# Substitutions in a minibinder against ribosomal protein uL22

The target was the bacterial large ribosomal subunit protein uL22.

Target sequence: MDSRAVTRYISQSSRKIRKTLALVKGKNVDHALNILHFSKEKAATVIEKTLRSALSNLMQGEEGQDVSADSVTIKEAFVNGGPVQKRFRARAQGRAARIRRPSSHLTIVITDGKN

Starting binder sequence: SRRRAEALVEYLLLLALGAGRRRIRRARRRARRAGIKTGRIREFRRFLRERYMEFKRRGMSDEEAARAFRRFYMEYADEIIEVVN

Modelled complex:
């Protein structure tokens, strides 16, 4: 049984999220949550929240009510680029400067190994 | 790399157990000599304690829970070192 969670419009670049994601891809969800908890990266918080959301979704199914995090693995995890926010920032002497704010969409699929 | 993993995991275990200050200080020093940044690790003491207590709640003795704790964290000690450094 698989479960999926998506977190959209994350205010972090996809490159940064992918770097942290690589540490936990394919791992047991319980182990992944433990690794992420030690991380100082903001991306780790987002990944942890998305993992917990996927686990909650799995548990809400009729067949998933007896599932715990130590019986579940990360089947897929990937990041797509999202919209880039374009903002203007006032500067001294009245000139505005354009700044870019990247965004990302994170998808995590977990499985209990039962089809 | 095994030496680093063992230094980390011993420090984590002593934090989880609430060991005496001298033992914790010694283990932290060993971990630092092995190249591990320990500054944030102490912040996770309650998290580590809860992991240890999960083994105890399964009916494990103190010795059994300590062995289970070590095995649990040895498996991905390198990943933890990477994220704390």
């Amino acid at each position: 049984m698989d479960s999926r969670a998506v977190t959209r419009y994350i205010s972090q670049s996809s490159r940064k999220i992918r770097k942290t994601l690589a540490l936990v891809k394919g791992k047991n969800v319980d182990h992944a949550l433990n690794i992420l908890h030690f991380s100082k990266e903001k991306a780790a918080t987002v990944i942890e929240k998305t993992l917990r959301s996927a686990l909650s979704n799995l548990m809400q199914g009729e067949e998933g009510q007896d599932v715990s995090a130590d019986s579940v693995t990360i089947k897929e995890a990937f990041v797509n680029g999202g919209p880039v926010q374009k903002r203007f920032r006032a500067r001294a002497q009245g000139r505005a400067a354009r700044i870019r704010r990247p965004s990302s969409h994170l998808t995590i699929v977990i499985t209990d190994g039962k089809n | 790399s095994r030496r680093r993993a063992e230094a980390l995991v011993e420090y984590l275990l002593l934090l989880a157990l609430g060991a005496g200050r001298r033992r914790i200080r010694r283990a932290r020093r060993r971990a630092r000599r092995a190249g591990i940044k320990t500054g944030r690790i102490r912040e996770f003491r309650r998290f580590l304690r809860e992991r240890y207590m999960e083994f105890k709640r399964r009916g494990m003795s103190d010795e059994e829970a300590a062995r289970a704790f070590r095995r649990f964290y040895m498996e991905y000690a390198d990943e933890i070192i990477e994220v704390v450094n």

All structures and binding effects described here were computed predictions, not measurements.

## Arginine 40 to proline, tyrosine 73 to leucine, isoleucine 80 to lysine

With these three substitutions, the predicted interaction lost strength against the starting design, which remained the baseline. Binder Arg40 had hydrogen-bonded to the backbone of target Phe38, Tyr73 to target Asn34, and Ile80 had rested against target Phe38. Proline and leucine cannot supply those bonds, and lysine brings charge to a nonpolar contact. The variant could not be placed reliably, however, so these explanations were tentative.

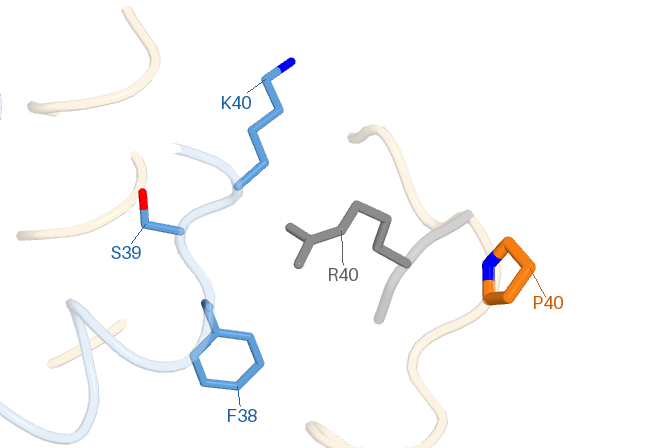
Arginine 40 to proline, overlaid on the baseline pose, with the old side chain gray, the new one orange, and target Phe38, Ser39 and Lys40 blue. Throughout, dashed lines are the polar contacts of just the one model drawn; the text follows the consensus of the predictions, so the two can differ.

## Arginine 40 to asparagine, arginine 51 to tyrosine

This double variant was expected to bind more weakly than the baseline. Its position on the target was uncertain. Asparagine may have been too short to reach the backbone of target Phe38, and tyrosine could not preserve the salt bridge from binder Arg51 to target Asp30.

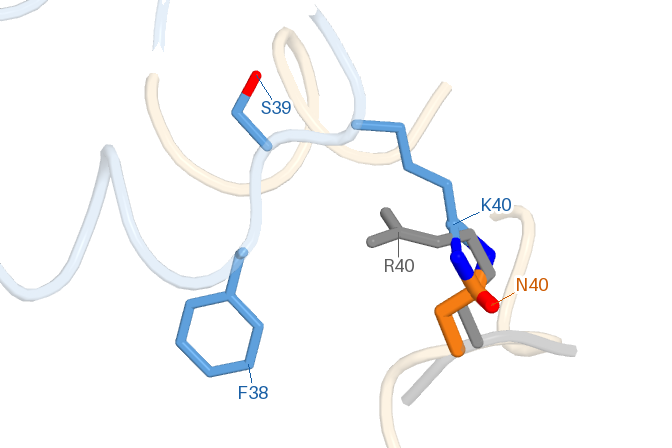
Arginine 40 to asparagine, with target Phe38, Ser39 and Lys40.

## Phenylalanine 72 to lysine

Changing phenylalanine 72 to lysine made the binder's modelled hold much tighter. The phenyl ring had lain against target His31 and Asn34, whereas lysine formed a salt bridge with target Asp30, suggesting that a positive charge suited this site better. Binder Arg51 gave up its own bridge to Asp30. Among other shifts, binder Arg40 gained a hydrogen bond to the backbone of target Ser39, and Ile41 met target Phe38. This variant became the baseline.

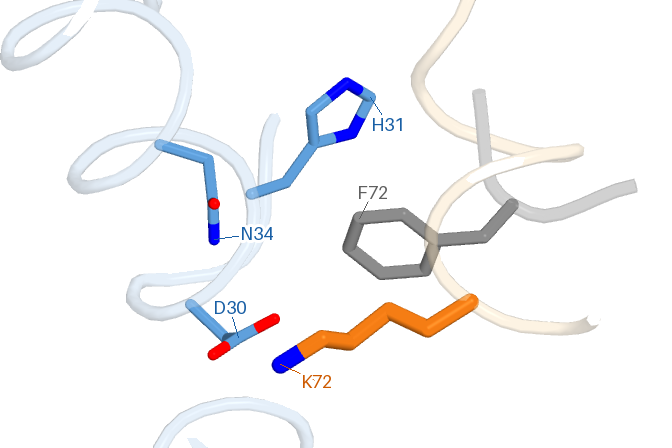
Phenylalanine 72 to lysine, with target Asp30, His31 and Asn34.

## Lysine 72 to arginine, isoleucine 80 to valine

Once both substitutions were made, binding was expected to decrease relative to the baseline. Binder Arg72 bridged to both Asp30 and Asp70 of the target, and Val80 still touched target Phe38, although binder Leu12 no longer did. Thinner packing around that ring may have outweighed the added charge pairing, but neither substitution was tested alone.

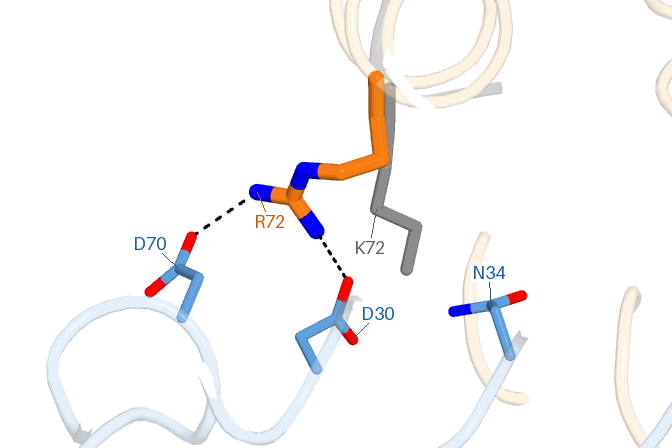
Lysine 72 to arginine, with target Asp30, Asn34 and Asp70.

## Phenylalanine 47 to threonine

According to the prediction, phenylalanine 47 to threonine made the binder far worse at holding the target. From helix 3, the ring had covered target Asn34 and His37, but threonine reached only His37. Binder Leu48 also lost contact with target Phe38. A small, branched side chain probably could not fill the space against this target helix.

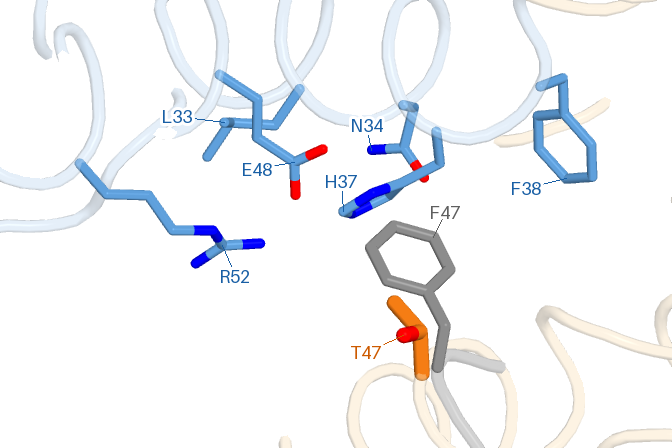
Phenylalanine 47 to threonine, with target Asn34, His37 and Phe38.

## Glutamate 79 to tryptophan

Glutamate 79 to tryptophan likely made a looser binder than the baseline, as modelled. On helix 4, glutamate had formed a salt bridge with target Lys27 and a hydrogen bond with target His31. Tryptophan lay against both and kept the contact with target Ile35, but its bulk apparently did not compensate for the lost polar bonds.

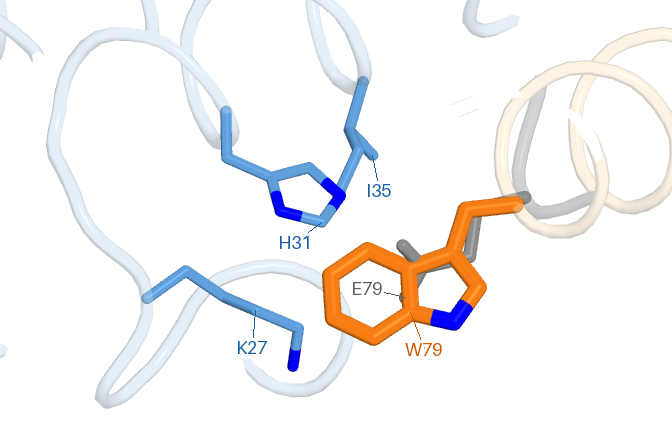
Glutamate 79 to tryptophan, with target Lys27, His31 and Ile35.

## Tyrosine 76 to arginine

The computed interaction of the tyrosine 76 to arginine variant lost a great deal of strength against the baseline. This helix 4 tyrosine had fitted against target Asp30, His31 and Asn34, hydrogen-bonding to Asp30 and the His31 backbone. Arginine formed salt bridges with target Asp30 and Asp70 but lost the backbone bond and the Asn34 contact. The fit of the ring and its hydroxyl seemed to matter more than complementary charge.

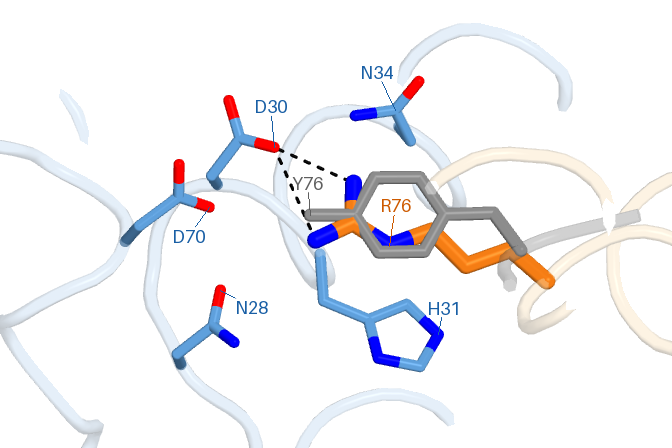
Tyrosine 76 to arginine, with target Asp30, His31, Asn34 and Asp70.

## Phenylalanine 44 to serine, phenylalanine 47 to tryptophan

The variant carrying these two helix 3 substitutions was predicted to show stronger binding than the baseline. Binder Ser44 kept its predecessor's contacts with target His37 and Phe38 and added a hydrogen bond to His37. Trp47 extended across target Asn34, His37 and now Phe38. The smaller residue may have made room for the larger one a helical turn away, though their contributions were not separated. Both were carried forward.

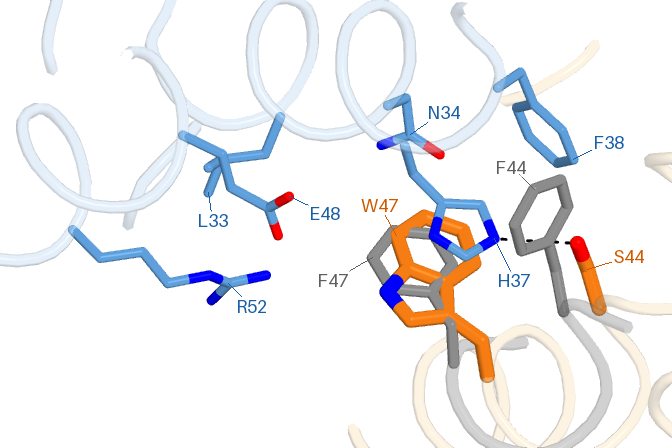
Phenylalanine 47 to tryptophan and phenylalanine 44 to serine, with target Asn34, His37 and Phe38.

## Tryptophan 47 to serine, tyrosine 76 to arginine, valine 84 to tyrosine

The computed effect of this triple substitution was a far looser hold. No dependable arrangement of the complex emerged, leaving the new contacts unknown. The binder had lost two rings that lay against target Asn34, at positions where earlier nonaromatic replacements were costly. Any effect of enlarging binder Val84, beside target Phe38, could not be distinguished.

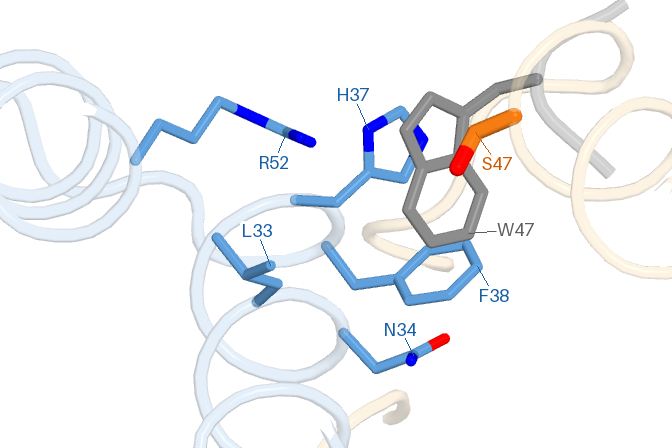
Tryptophan 47 to serine, overlaid on the baseline pose, with target Asn34, His37 and Phe38.

## Lysine 72 to threonine, glutamate 79 to arginine, isoleucine 80 to methionine

With these three helix 4 substitutions, binding was expected to fall below the baseline. Binder Thr72 only grazed target Asp30, so the salt bridge disappeared. Arg79 retained contact with target Ile35 but placed a positive charge near target Lys27, while Met80 stayed against target Phe38. Both charge changes were plausible causes, although neither was isolated.

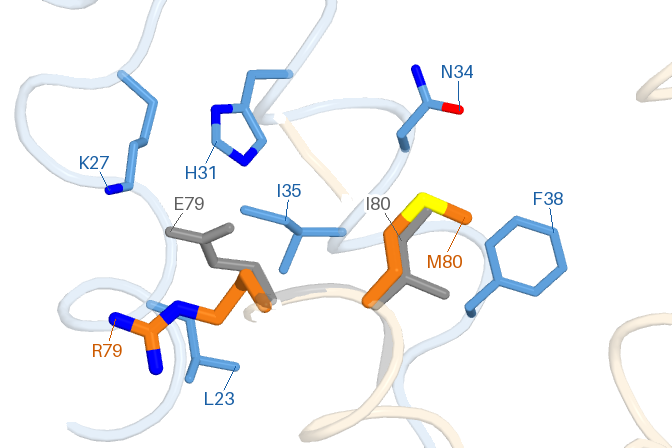
Glutamate 79 to arginine and isoleucine 80 to methionine, with target Lys27, Ile35 and Phe38.

## Arginine 51 to lysine

In the prediction, arginine 51 to lysine left the binder no better or worse at holding the target. This helix 3 arginine had no persistent target contact in the baseline, whereas lysine formed a salt bridge with target Asp30. The bridge may have added little because binder Lys72 already paired with that carboxylate. Arg51 was retained.

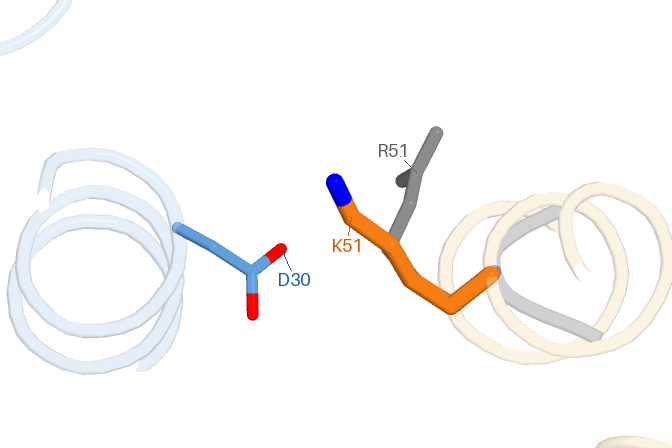
Arginine 51 to lysine, with target Asp30.

## Tyrosine 73 to tryptophan

Tyrosine 73 to tryptophan was predicted to give a looser binder than the baseline. On helix 4, the larger ring kept contact with target Asn34 and reached target Phe38, but the hydrogen bond to Asn34 was lost. Binder Arg40 and Tyr76 also lost bonds to the target backbone at Ser39 and His31, respectively. The added packing appeared to come at the expense of well-placed hydrogen bonds.

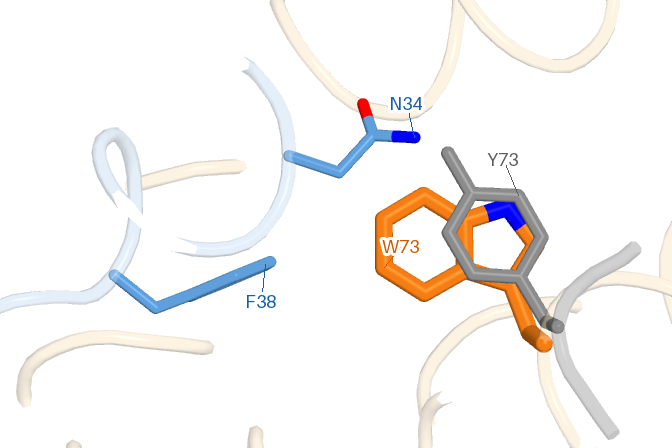
Tyrosine 73 to tryptophan, with target Asn34 and Phe38.

## Arginine 40 to valine, tyrosine 73 to phenylalanine, valine 83 to tyrosine

This variant's modelled interaction was much weaker than the baseline's. Its placement was too uncertain to assign contacts. Valine could not reproduce the hydrogen bonds from binder Arg40 to the target backbone at Phe38 and Ser39, and phenylalanine lacked the hydroxyl that had bonded to target Asn34. Binder Tyr83 might also have crowded target Phe38 and Ser39, where valine had fitted.

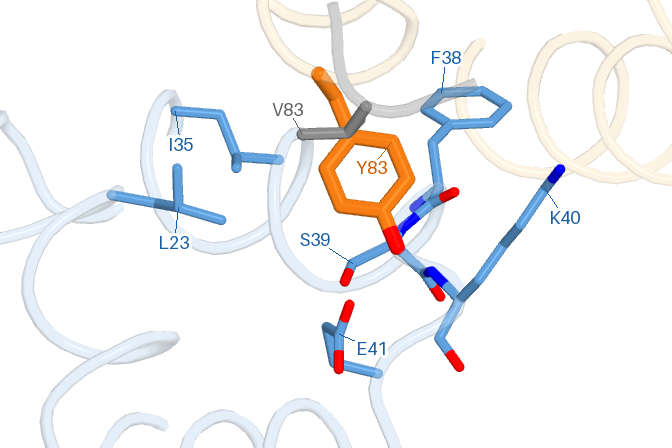
Valine 83 to tyrosine, overlaid on the baseline pose, with target Leu23, Phe38 and Ser39.

## Leucine 12 to methionine, glutamate 79 to aspartate, glutamate 82 to histidine

This triple variant was expected to bind more strongly than the baseline. Met12, on binder helix 1, settled against target Phe38, which leucine had only brushed. Binder Glu79 had by now been touching only target Ile35; Asp79 kept that contact and restored the salt bridge to target Lys27 and the hydrogen bond to target His31. Binder His82 scarcely reached target Leu23. Closer packing and renewed polar bonds could both have contributed, and all three substitutions entered the baseline together.

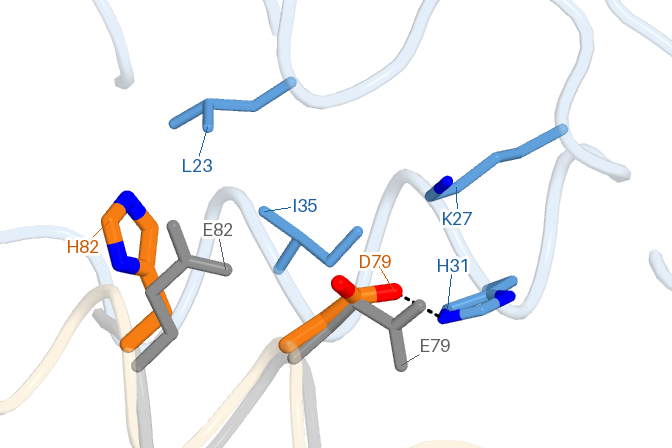
Glutamate 79 to aspartate and glutamate 82 to histidine, with target Leu23, Lys27, His31 and Ile35.

## Arginine 58 to lysine

Changing arginine 58 to lysine left the predicted hold neither tighter nor looser. The arginine, on helix 3, had made marginal contact with target Asp70, and lysine found no lasting partner, consistent with a peripheral position. The baseline was unchanged.

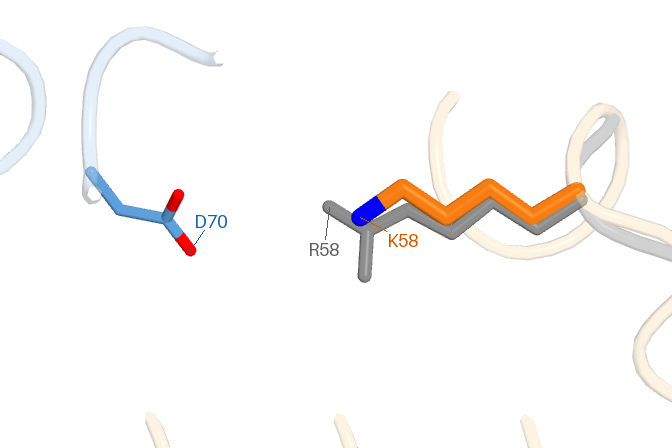
Arginine 58 to lysine, with target Asp70.

## Tryptophan 47 to serine, tyrosine 76 to threonine

With both rings replaced, binding was expected to drop sharply relative to the baseline. Binder Ser47 hydrogen-bonded to target His37 but no longer covered target Asn34 or Phe38. Thr76 touched only target His31 and made neither of tyrosine's hydrogen bonds. New bonds from binder Arg51 to target Asp30 and Asn34 apparently could not offset these losses.

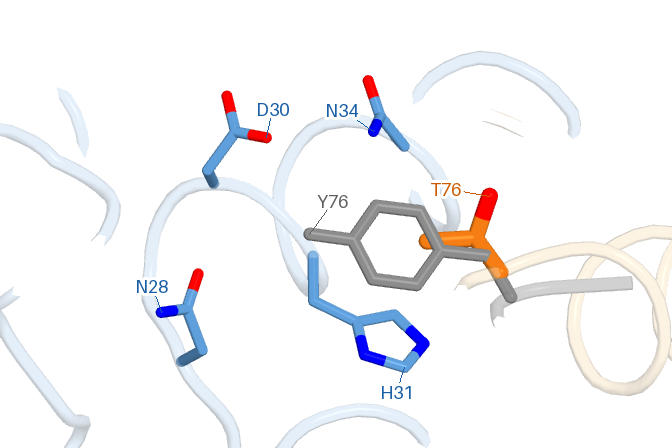
Tyrosine 76 to threonine, with target Asp30, His31 and Asn34.

## Arginine 58 to valine

According to the prediction, arginine 58 to valine made the binder neither better nor worse at holding the target. Valine removed both the charge and the glancing contact with target Asp70, suggesting that neither had contributed much. The baseline kept Arg58.

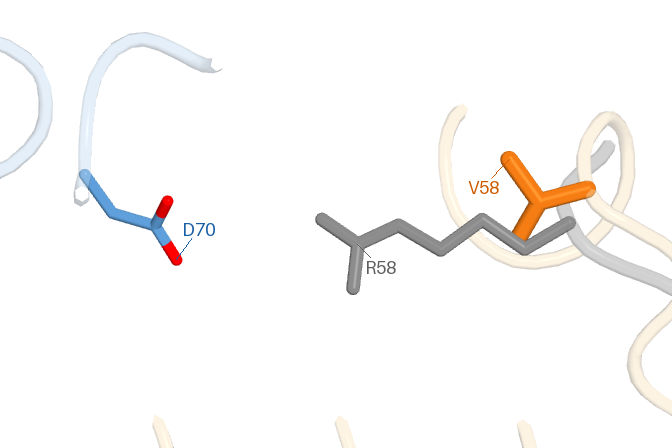
Arginine 58 to valine, with target Asp70.

## Tyrosine 76 to histidine, asparagine 85 to tyrosine

As modelled, these two substitutions likely produced a looser binder than the baseline. Binder His76 remained against target His31 and Asn34 but lacked the hydrogen bonds to target Asp30 and the His31 backbone. Tyr85, at the binder's C terminus, gained packing against target Lys40. The loss at position 76 was the more plausible cause, given the other variants there, and the pair was not adopted.

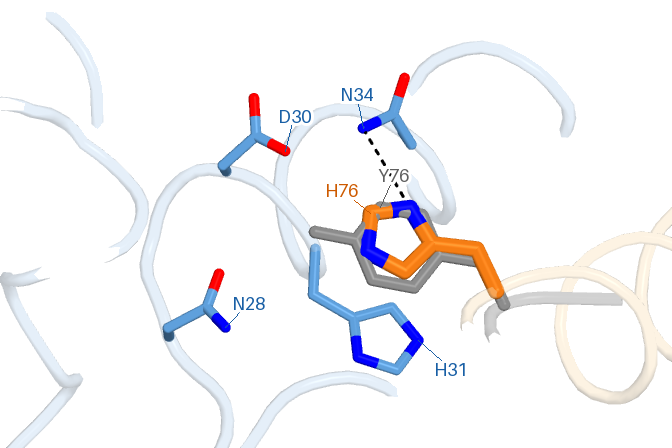
Tyrosine 76 to histidine, with target Asp30, His31 and Asn34.

## The combined substitutions and what the predictions favored

The best design combined leucine 12 to methionine, phenylalanine 44 to serine, phenylalanine 47 to tryptophan, phenylalanine 72 to lysine, glutamate 79 to aspartate and glutamate 82 to histidine. Its interface was modelled with confidence, and its predicted binding was far stronger than that of the starting design.

Final binder sequence: SRRRAEALVEYMLLLALGAGRRRIRRARRRARRAGIKTGRIRESRRWLRERYMEFKRRGMSDEEAARAFRRKYMEYADDIIHVVN

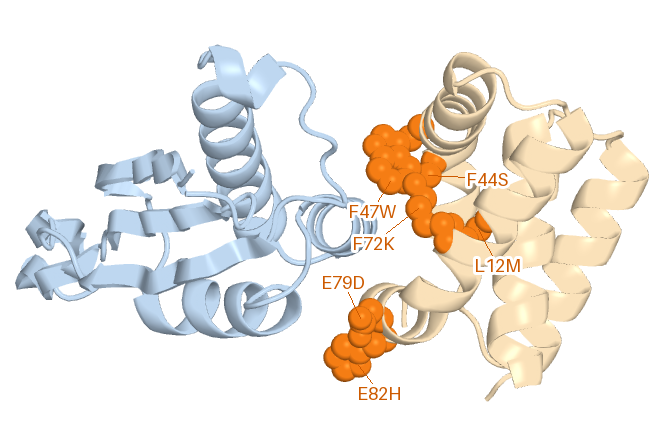
The whole final complex, with the target pale blue, the binder pale orange and side chains that differ from the start as orange spheres.

The predictions favored a binder that surrounded target Phe38 with nonpolar side chains, here Met12, Ile41, Trp47, Leu48, Ile80, Val83 and Val84. They also favored a large aromatic residue at binder position 47, spanning target Asn34 and His37, and tyrosine at 76, combining packing with hydrogen bonds to target Asp30 and His31. The preferred polar partners were binder Lys72 for target Asp30, an acidic residue at 79 for target Lys27, and Tyr73 for target Asn34. Support for binder Arg40 along the target backbone and Ser44 beside target His37 came only from combined substitutions.

Choices to avoid, on these predictions, were small residues at binder position 47, replacement of either interface tyrosine, and tryptophan or a positive charge at 79. Extra salt bridges to target Asp30 or Asp70 did not rescue variants that had lost packing, and position 58 tolerated both lysine and valine without benefit.